# A nanobody against a KTSC domain-containing protein

The target was a KTSC domain-containing protein from Lactobacillales, and the sequence used may represent a single domain of it. The binder was a nanobody (VHH) of 125 residues.

Target sequence: MIYYFHDGIMDKVEYDPSSLDMVITFASGSKIKLLYVLTDTFYQLTNSPNPYDYFETIILEDPRIGRG

Starting nanobody sequence: QVQLQESGGGLVQAGGSLRLSCAASGRTDLIVSTGWFRQAPGKEREFVAAINWFNGSTKYVDSVKGRFTISRDNSKNTVYLEMNSLKPEDTAVYYCGAAVKPVRYDFTDSSVDYWGQGTQVTVSS

In silico complex, binder last:
């Protein structure tokens, strides 16, 4: 699954619901690989009115989401 | 886990310029922000500038605003501090530090999870 952002901070997110792996690419060129991401988290991120805020305050703070 | 190496320090006359580099290696995927700090002899280490690796936002201490610029090269995992209009009071050991968690408020020593070894900057009058 792939979703493209248009907020000038985030570029895209790539998510594999079978592996639970998520890769976020930022407009800065930075990438982060996230592990054990539930499909609901993907939908909450992509439907968020402020995706970067959701990433920073929810995803990065979730102790169940691993860093790859 | 994360190793940081500063470079680019040296001796320069007042009004001169230097560019410091902070090259990150190891688990660089953990880094959220990089900050520069400095410590003059007999003083506490103080914050200078920081950059967020994801949204690109920057912060500066008031005394360096307009003179120093922090930037990042994503392809090299390297953060730079361009220092212009240098003054004798900028003389210090400069350290880079990496934070692996979001920094919500002030970027301080306690925000830093990994430190570099430091590079000396000496500004002569």
């Amino acid at each position: 699954m792939i979703y493209y952002f248009h907020d000038g901070i985030m570029d895209k997110v790539e998510y594999d619901p079978s592996s639970l792996d998520m890769v976020i690419t930022f407009a800065s060129g930075s990438k982060i690989k996230l592990l054990y991401v539930l499909t609901d988290t993907f939908y909450q991120l992509t439907n968020s009115p402020n995706p970067y805020d959701y990433f920073e305050t929810i995803i990065l703070e979730d102790p169940r989401i691993g860093r790859g | 886990q994360v190793q940081l190496q500063e470079s680019g320090g040296g001796l320069v006359q007042a009004g001169g310029s230097l560019r410091l580099s902070c090259a990150a290696s190891g688990r660089t995927d953990l880094i959220v922000s990089t900050g520069w700090f400095r410590q003059a002899p007999g003083k506490e280490r103080e914050f200078v500038a920081a950059i967020n690796w994801f949204n690109g936002s920057t912060k500066y201490v008031d005394s360096v605003k307009g003179r120093f610029t922090i930037s990042r090269d994503n392809s090299k995992n390297t953060v730079y501090l361009e220092m212009n209009s240098l003054k004798p009071e900028d003389t210090a050991v400069y350290y880079c530090g990496a934070a692996v968690k979001p920094v919500r408020y002030d970027f301080t020593d306690s925000s830093v999870d990994y430190w570099g070894q430091g590079t000396q900057v000496t500004v002569s009058s």

Residues are numbered sequentially along each chain, without an antibody numbering scheme. All structures were computed, and every statement about binding was inferred from them, with no experimental measurement.

## The site

The site on the target took in helical residues (Tyr52, Phe55, Glu56, Thr57, Leu60 and Glu61), strand residues (Phe26, Gly29, Ser30 and Ile32) and loop residues (Ile9, Ser28, Arg67 and Gly68). It thus offered an aromatic and aliphatic patch, an acidic stretch of helix and a short C-terminal tail.

In the starting model, the nanobody's CDR2 lay against the aromatic patch, CDR3 met the helix, and CDR1 made backbone hydrogen bonds to the tail. The binder's framework residues Arg72 and Asn74 hydrogen-bonded to target Ser30 and the backbone of target Ser28, respectively. Each mutant below carried one substitution, made in the best design so far and compared with it.

## CDR2 and the aromatic patch

With F54R in CDR2, predicted binding was much weaker. The binder's Phe54 had packed against target Phe26, Ile32, Tyr52 and Phe55, whereas the arginine mutant could not be placed on the target with confidence. A flat, nonpolar ring suits such surroundings, while a guanidinium group is costly to strip of water without an acidic partner. That mismatch probably explains the loss, and the phenylalanine was retained.

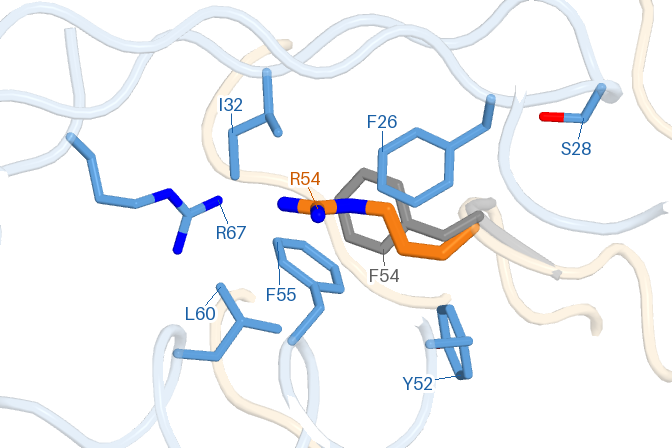
F54R, laid onto the earlier design's pose, near target Phe26, Ile32, Tyr52 and Phe55, with the old side chain in gray, the new one in orange and target residues in blue. Dashes in these pictures mark polar contacts in a single prediction; the text follows the consensus of the predictions, so the two can differ.

N52I, in the same loop, was predicted to weaken binding. The binder's Asn52 had only grazed target Tyr52 and Glu56, yet isoleucine left the complex without a reliable pose. Such light contacts do not account for the result. The small polar amide may have supported the shape of CDR2 or suited the nearby carboxylate better than a branched hydrocarbon did. Asparagine stayed.

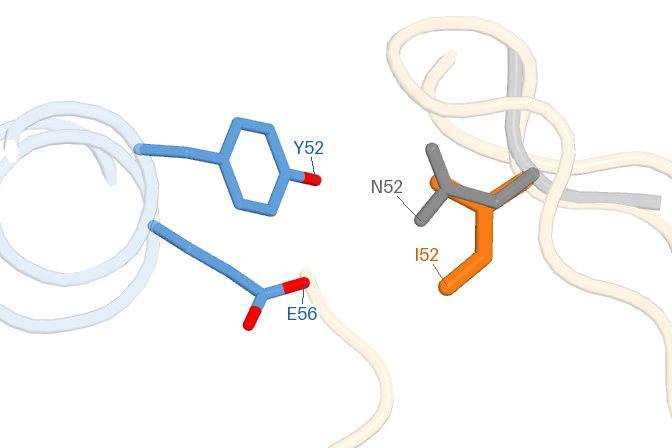
N52I in close-up, with target Tyr52 and Glu56.

The N55Y substitution was predicted to destabilize the complex severely. The binder's Asn55, also in CDR2, had rested against target Tyr52, and with tyrosine in its place no dependable binding arrangement emerged. Aromatic rings can stack well, but they need room and a suitable angle, so this one may have been too bulky for the position. The starting design remained the best so far.

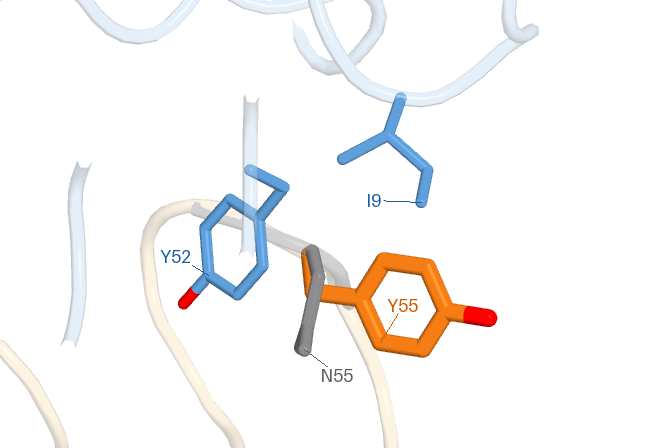
The N55Y substitution, shown beside target Ile9 and Tyr52.

## The helix face and its neighbors

P102I in CDR3 left predicted binding about the same. Isoleucine lay against target Glu56 and Leu60, just as proline had, presumably because either hydrocarbon could cover the leucine and the nonpolar stem of the glutamate. Elsewhere, the binder's Arg27 picked up a hydrogen bond to the backbone of target Gly68, with no net benefit. The substitution was not carried forward.

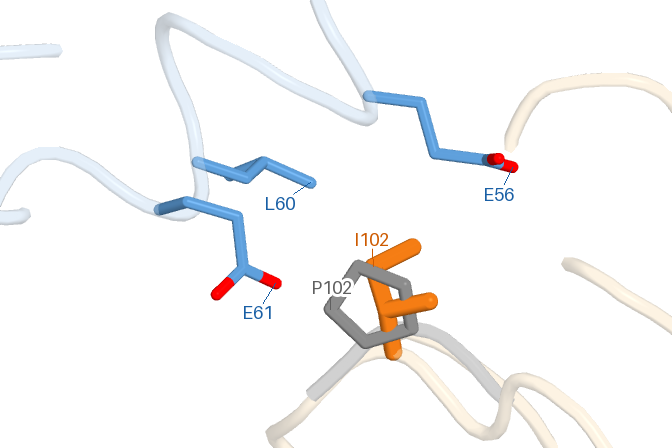
P102I alongside Glu56, Leu60 and Glu61 of the target.

V32L in CDR1 also made little difference to predicted binding. Valine had only brushed target Leu60, and the longer leucine brushed both Leu60 and Arg67 without settling firmly on either. Binder Arg27 again reached the backbone of target Gly68, while binder Pro102 lost its packing on target Glu56. These small shifts may have offset each other, and valine was kept.

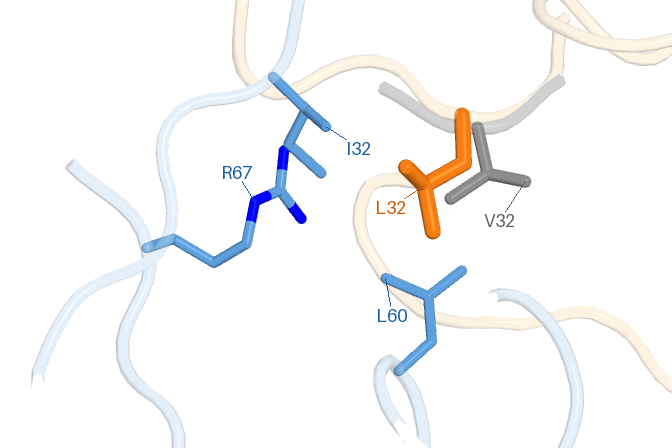
Binder substitution V32L, with target Ile32, Leu60 and Arg67.

For R104K in CDR3, predicted binding was essentially unchanged. The binder's Arg104 had formed a salt bridge with target Glu61, whereas lysine kept the positive charge but made no persistent contact. The ion pair therefore seemed to contribute little, as is common when water competes for both partners. The design kept its arginine.

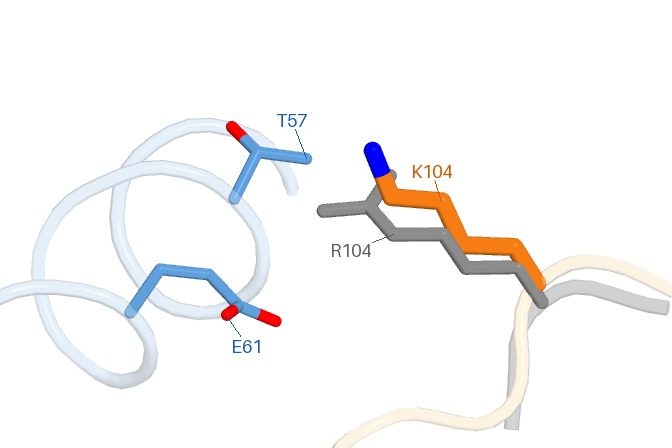
R104K, drawn with target Thr57 and Glu61.

P102M was predicted neither to strengthen nor to weaken binding appreciably. The flexible methionine took over proline's packing against target Glu56 and Leu60 and found no further partners. As with isoleucine, a larger nonpolar side chain appeared to be tolerated in the starting design without offering an advantage. Proline remained in place.

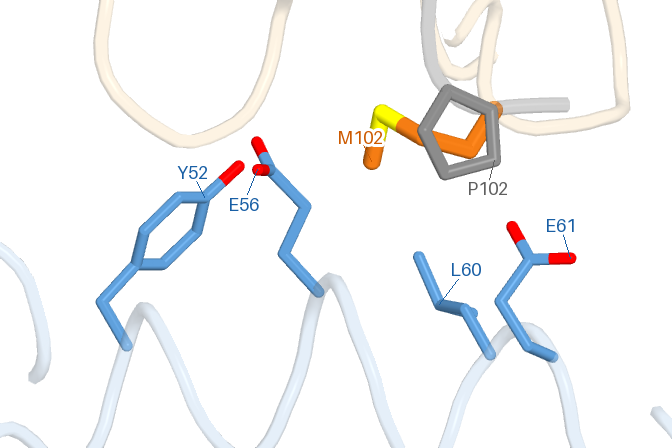
A close view of P102M and target Tyr52, Glu56, Leu60 and Glu61.

## Target Tyr52 and the C-terminal tail

N55I in CDR2 was predicted to strengthen binding. Isoleucine packed on target Tyr52, as asparagine had, while the neighboring binder Phe54 gave up its own contact with that ring. The gain thus came without a new partner, and probably reflected a better chemical match: a compact hydrocarbon can cover an aromatic surface without burying a polar amide. Isoleucine is also considerably smaller than the tyrosine tried here earlier. This mutant became the best design so far.

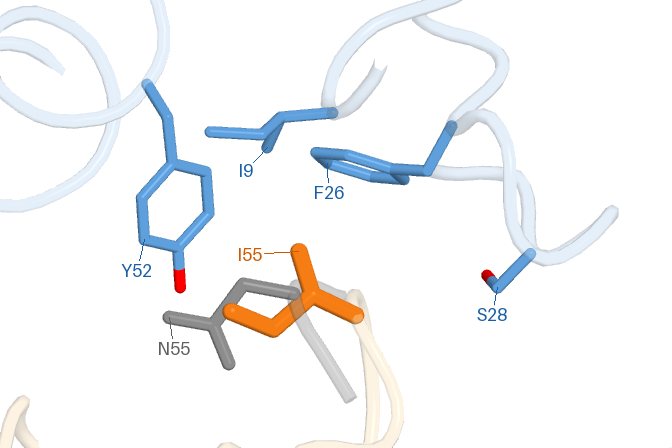
N55I, shown with target Ile9, Phe26, Ser28 and Tyr52.

Adding D29Q in CDR1 made predicted binding stronger. The binder's Asp29 had hydrogen-bonded to target Arg67 through the backbone, and glutamine instead lay along Arg67 and Gly68. Binder Asn74 also gained a hydrogen bond to target Ser30.

Removing an acid next to an arginine might look unfavorable, but the aspartate had not formed a salt bridge. A neutral, longer side chain may have fitted the tail better, especially as Gly68 ended the modelled chain and would carry a carboxylate of its own. D29Q was carried forward together with N55I.

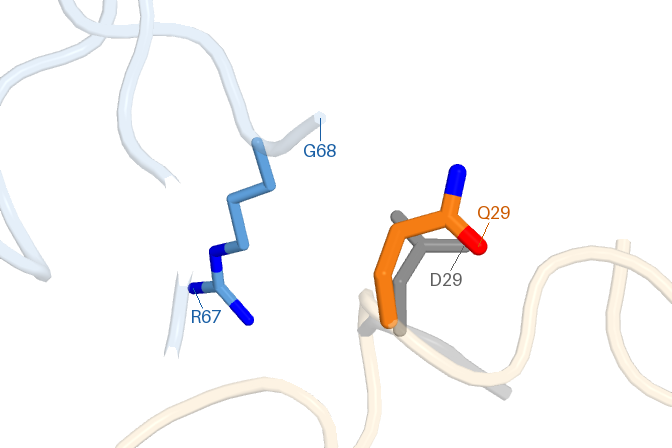
D29Q next to Arg67 and Gly68 of the target.

## Around the target's helical residues

P102S in CDR3 was predicted to destabilize the complex. In the best design so far, the binder's Pro102 packed on target Glu56, Leu60 and Glu61. Serine still touched Glu56, hydrogen-bonded to it and made a backbone hydrogen bond to Glu61, but it no longer covered Leu60. The new polar bonds apparently did not make up for the lost nonpolar contact or the added flexibility of the loop, so proline was retained.

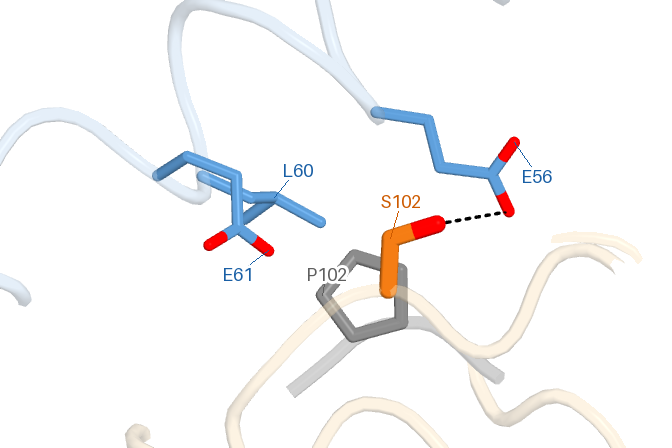
P102S with the target's helical residues Glu56, Leu60 and Glu61.

Predicted binding was weaker with I55M in CDR2. Methionine preserved the contact with target Tyr52 and extended to target Ile9, so it touched more of the target and still fared worse. Its unbranched chain has more freedom to lose on binding and may have fitted the ring less snugly. Together with the asparagine and tyrosine results, this suggested that position 55 favored a side chain that was both nonpolar and compact. Isoleucine stayed.

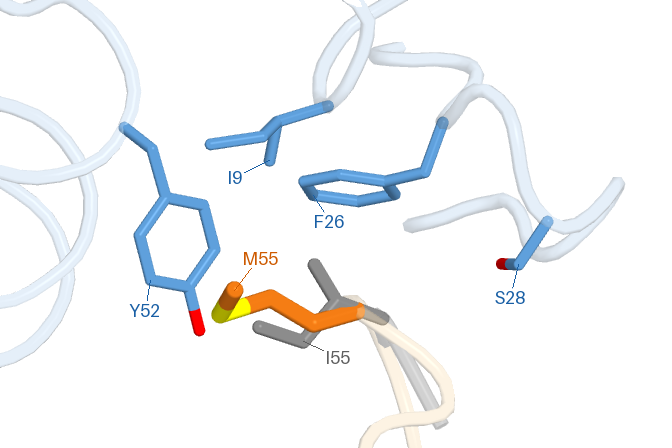
I55M in close-up, with target Ile9, Phe26, Ser28 and Tyr52.

The CDR3 substitution V100E was predicted to weaken binding. Valine and glutamate both hydrogen-bonded to target Arg67 through the backbone, and the new carboxylate formed no salt bridge, so the contacts left the difference unexplained. Valine may have helped to support the loop, or an added negative charge may have been unwelcome near the target's acidic helix. The mutant was set aside.

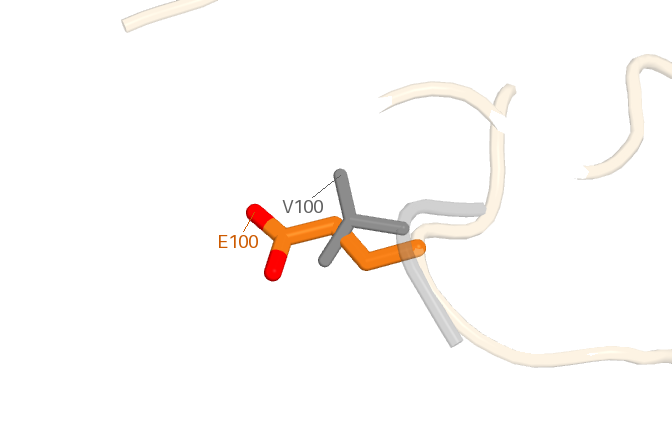
The V100E substitution, with no target residue close enough to be drawn.

With R104Y in CDR3, predicted binding was much stronger. By this stage the binder's Arg104 no longer paired with target Glu61 and made only glancing contact with Thr57. Tyrosine packed against target Glu56 and Thr57, and hydrogen-bonded to both the backbone of Glu56 and to Glu61.

A tyrosine offers a rigid ring that can lie along a helix, together with a hydroxyl that can donate a hydrogen bond to a carbonyl or carboxylate. That combination probably suited this surface better than the flexible, charged chains of arginine and lysine. R104Y joined N55I and D29Q in the best design so far.

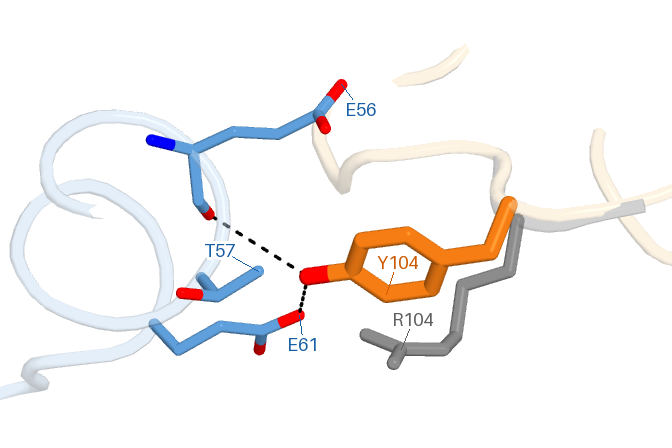
R104Y beside target Glu56, Thr57 and Glu61.

In that background, P102H was predicted to destabilize the complex markedly. Histidine packed on and hydrogen-bonded to target Glu56, but gave up proline's contacts with Leu60 and Glu61. The damage spread to binder Tyr104, which lost its packing on Glu56 and its hydrogen bonds to the Glu56 backbone and Glu61. The imidazole may have displaced the tyrosine or reshaped the loop that presented it. The substitution was not kept.

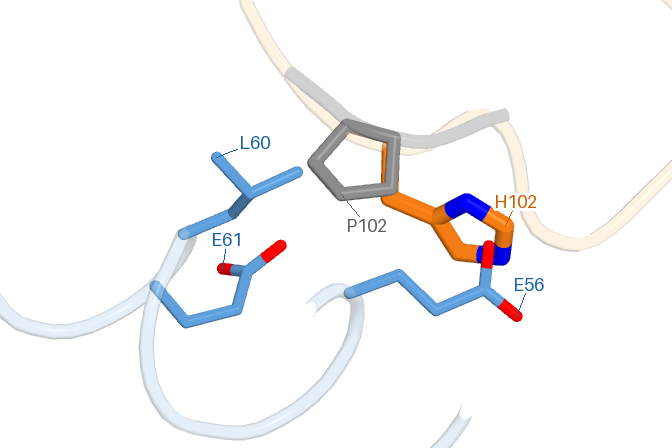
P102H, drawn with Glu56, Leu60 and Glu61 of the target.

P102V likewise left predicted binding far weaker. Although valine is nonpolar and close to proline in size, it held no lasting contact with the target, where proline had packed on Glu56, Leu60 and Glu61. Hydrophobicity alone was evidently not enough. Proline's ring restricts the backbone, which may have mattered more once Tyr104 was seated on the helix. The tolerated isoleucine and methionine had been tried only in the starting design, so the comparison was indirect. Proline again stayed.

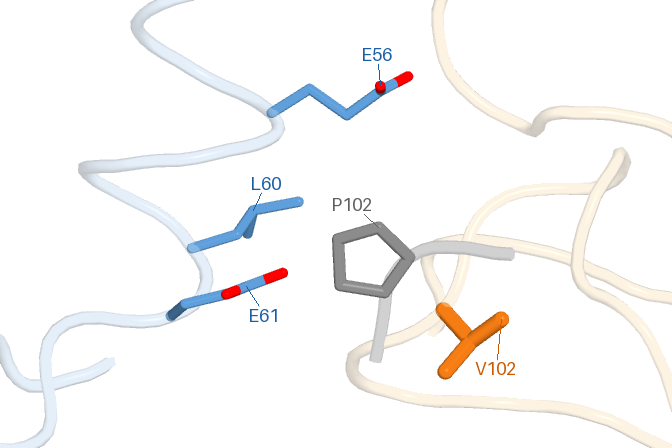
Close-up of P102V with target Glu56, Leu60 and Glu61.

## CDR3 and CDR1 at the rim

K101R in CDR3 had no appreciable effect on predicted binding. Neither the lysine nor the arginine engaged the target consistently, so exchanging one positive side chain for another probably changed little beyond the solvent-facing surface. Lysine was retained.

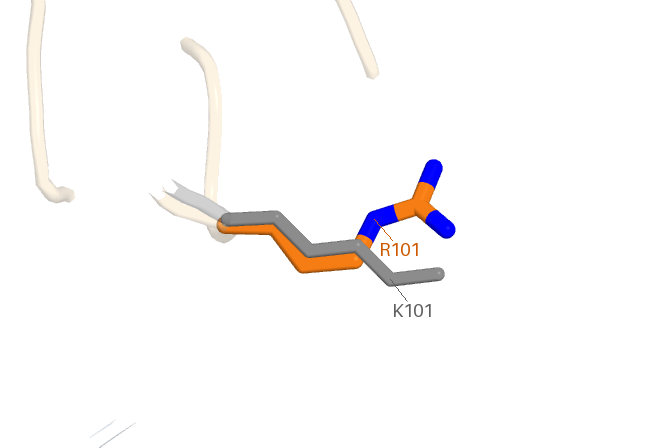
K101R, with no target residue near enough to appear.

Predicted binding also held level with Q29F in CDR1. Phenylalanine lay against target Arg67 and Gly68, as glutamine had. Aromatic rings can interact favorably with arginine, but no advantage showed here. The position seemed to accept quite different neutral side chains that were long enough to rest on the tail, and glutamine was kept.

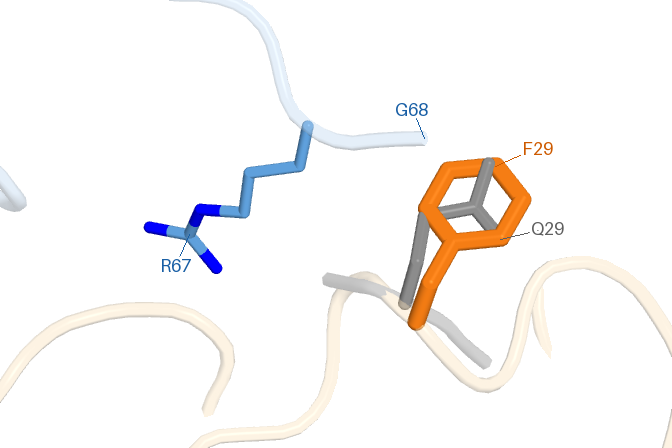
Q29F alongside target Arg67 and Gly68.

## The resulting design

The best design overall carried D29Q, N55I and R104Y, one substitution in each CDR. Its predicted binding was much stronger than that of the starting nanobody, and its interface was modelled with confidence.

Final nanobody sequence: QVQLQESGGGLVQAGGSLRLSCAASGRTQLIVSTGWFRQAPGKEREFVAAINWFIGSTKYVDSVKGRFTISRDNSKNTVYLEMNSLKPEDTAVYYCGAAVKPVYYDFTDSSVDYWGQGTQVTVSS

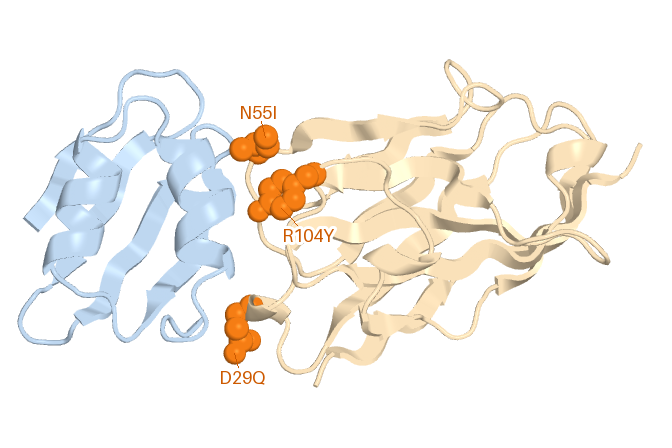
The whole final complex, with the target in pale blue, the binder in pale orange and the side chains that differ from the start as orange spheres.

## What this target wants from a binder

At the aromatic patch, the predictions favored phenylalanine at binder position 54, against target Phe26, Ile32 and Phe55, and a compact, branched hydrophobe at position 55, against target Tyr52. They also favored keeping binder Asn52, which hydrogen-bonded to that tyrosine in the final model. Binder Trp53, Arg72 and Asn74 supplied hydrogen bonds around target Ser28 and Ser30, although these positions were never varied.

On the helix, the preferred pairing was binder Pro102, covering target Glu56, Leu60 and Glu61, with Tyr104 adding both packing and hydrogen bonds. At the tail, the models favored a neutral side chain at binder position 29, with glutamine and phenylalanine about equal, while binder Leu30 and Val100 held target Arg67 through backbone hydrogen bonds.

The predictions argued against arginine at binder position 54, isoleucine at 52, bulky or long, flexible side chains at 55, glutamate at 100, and replacing Pro102 once Tyr104 was present. Across this site, they favored well-fitting neutral side chains over charge pairing, and an extra contact or hydrogen bond did not by itself mean stronger predicted binding.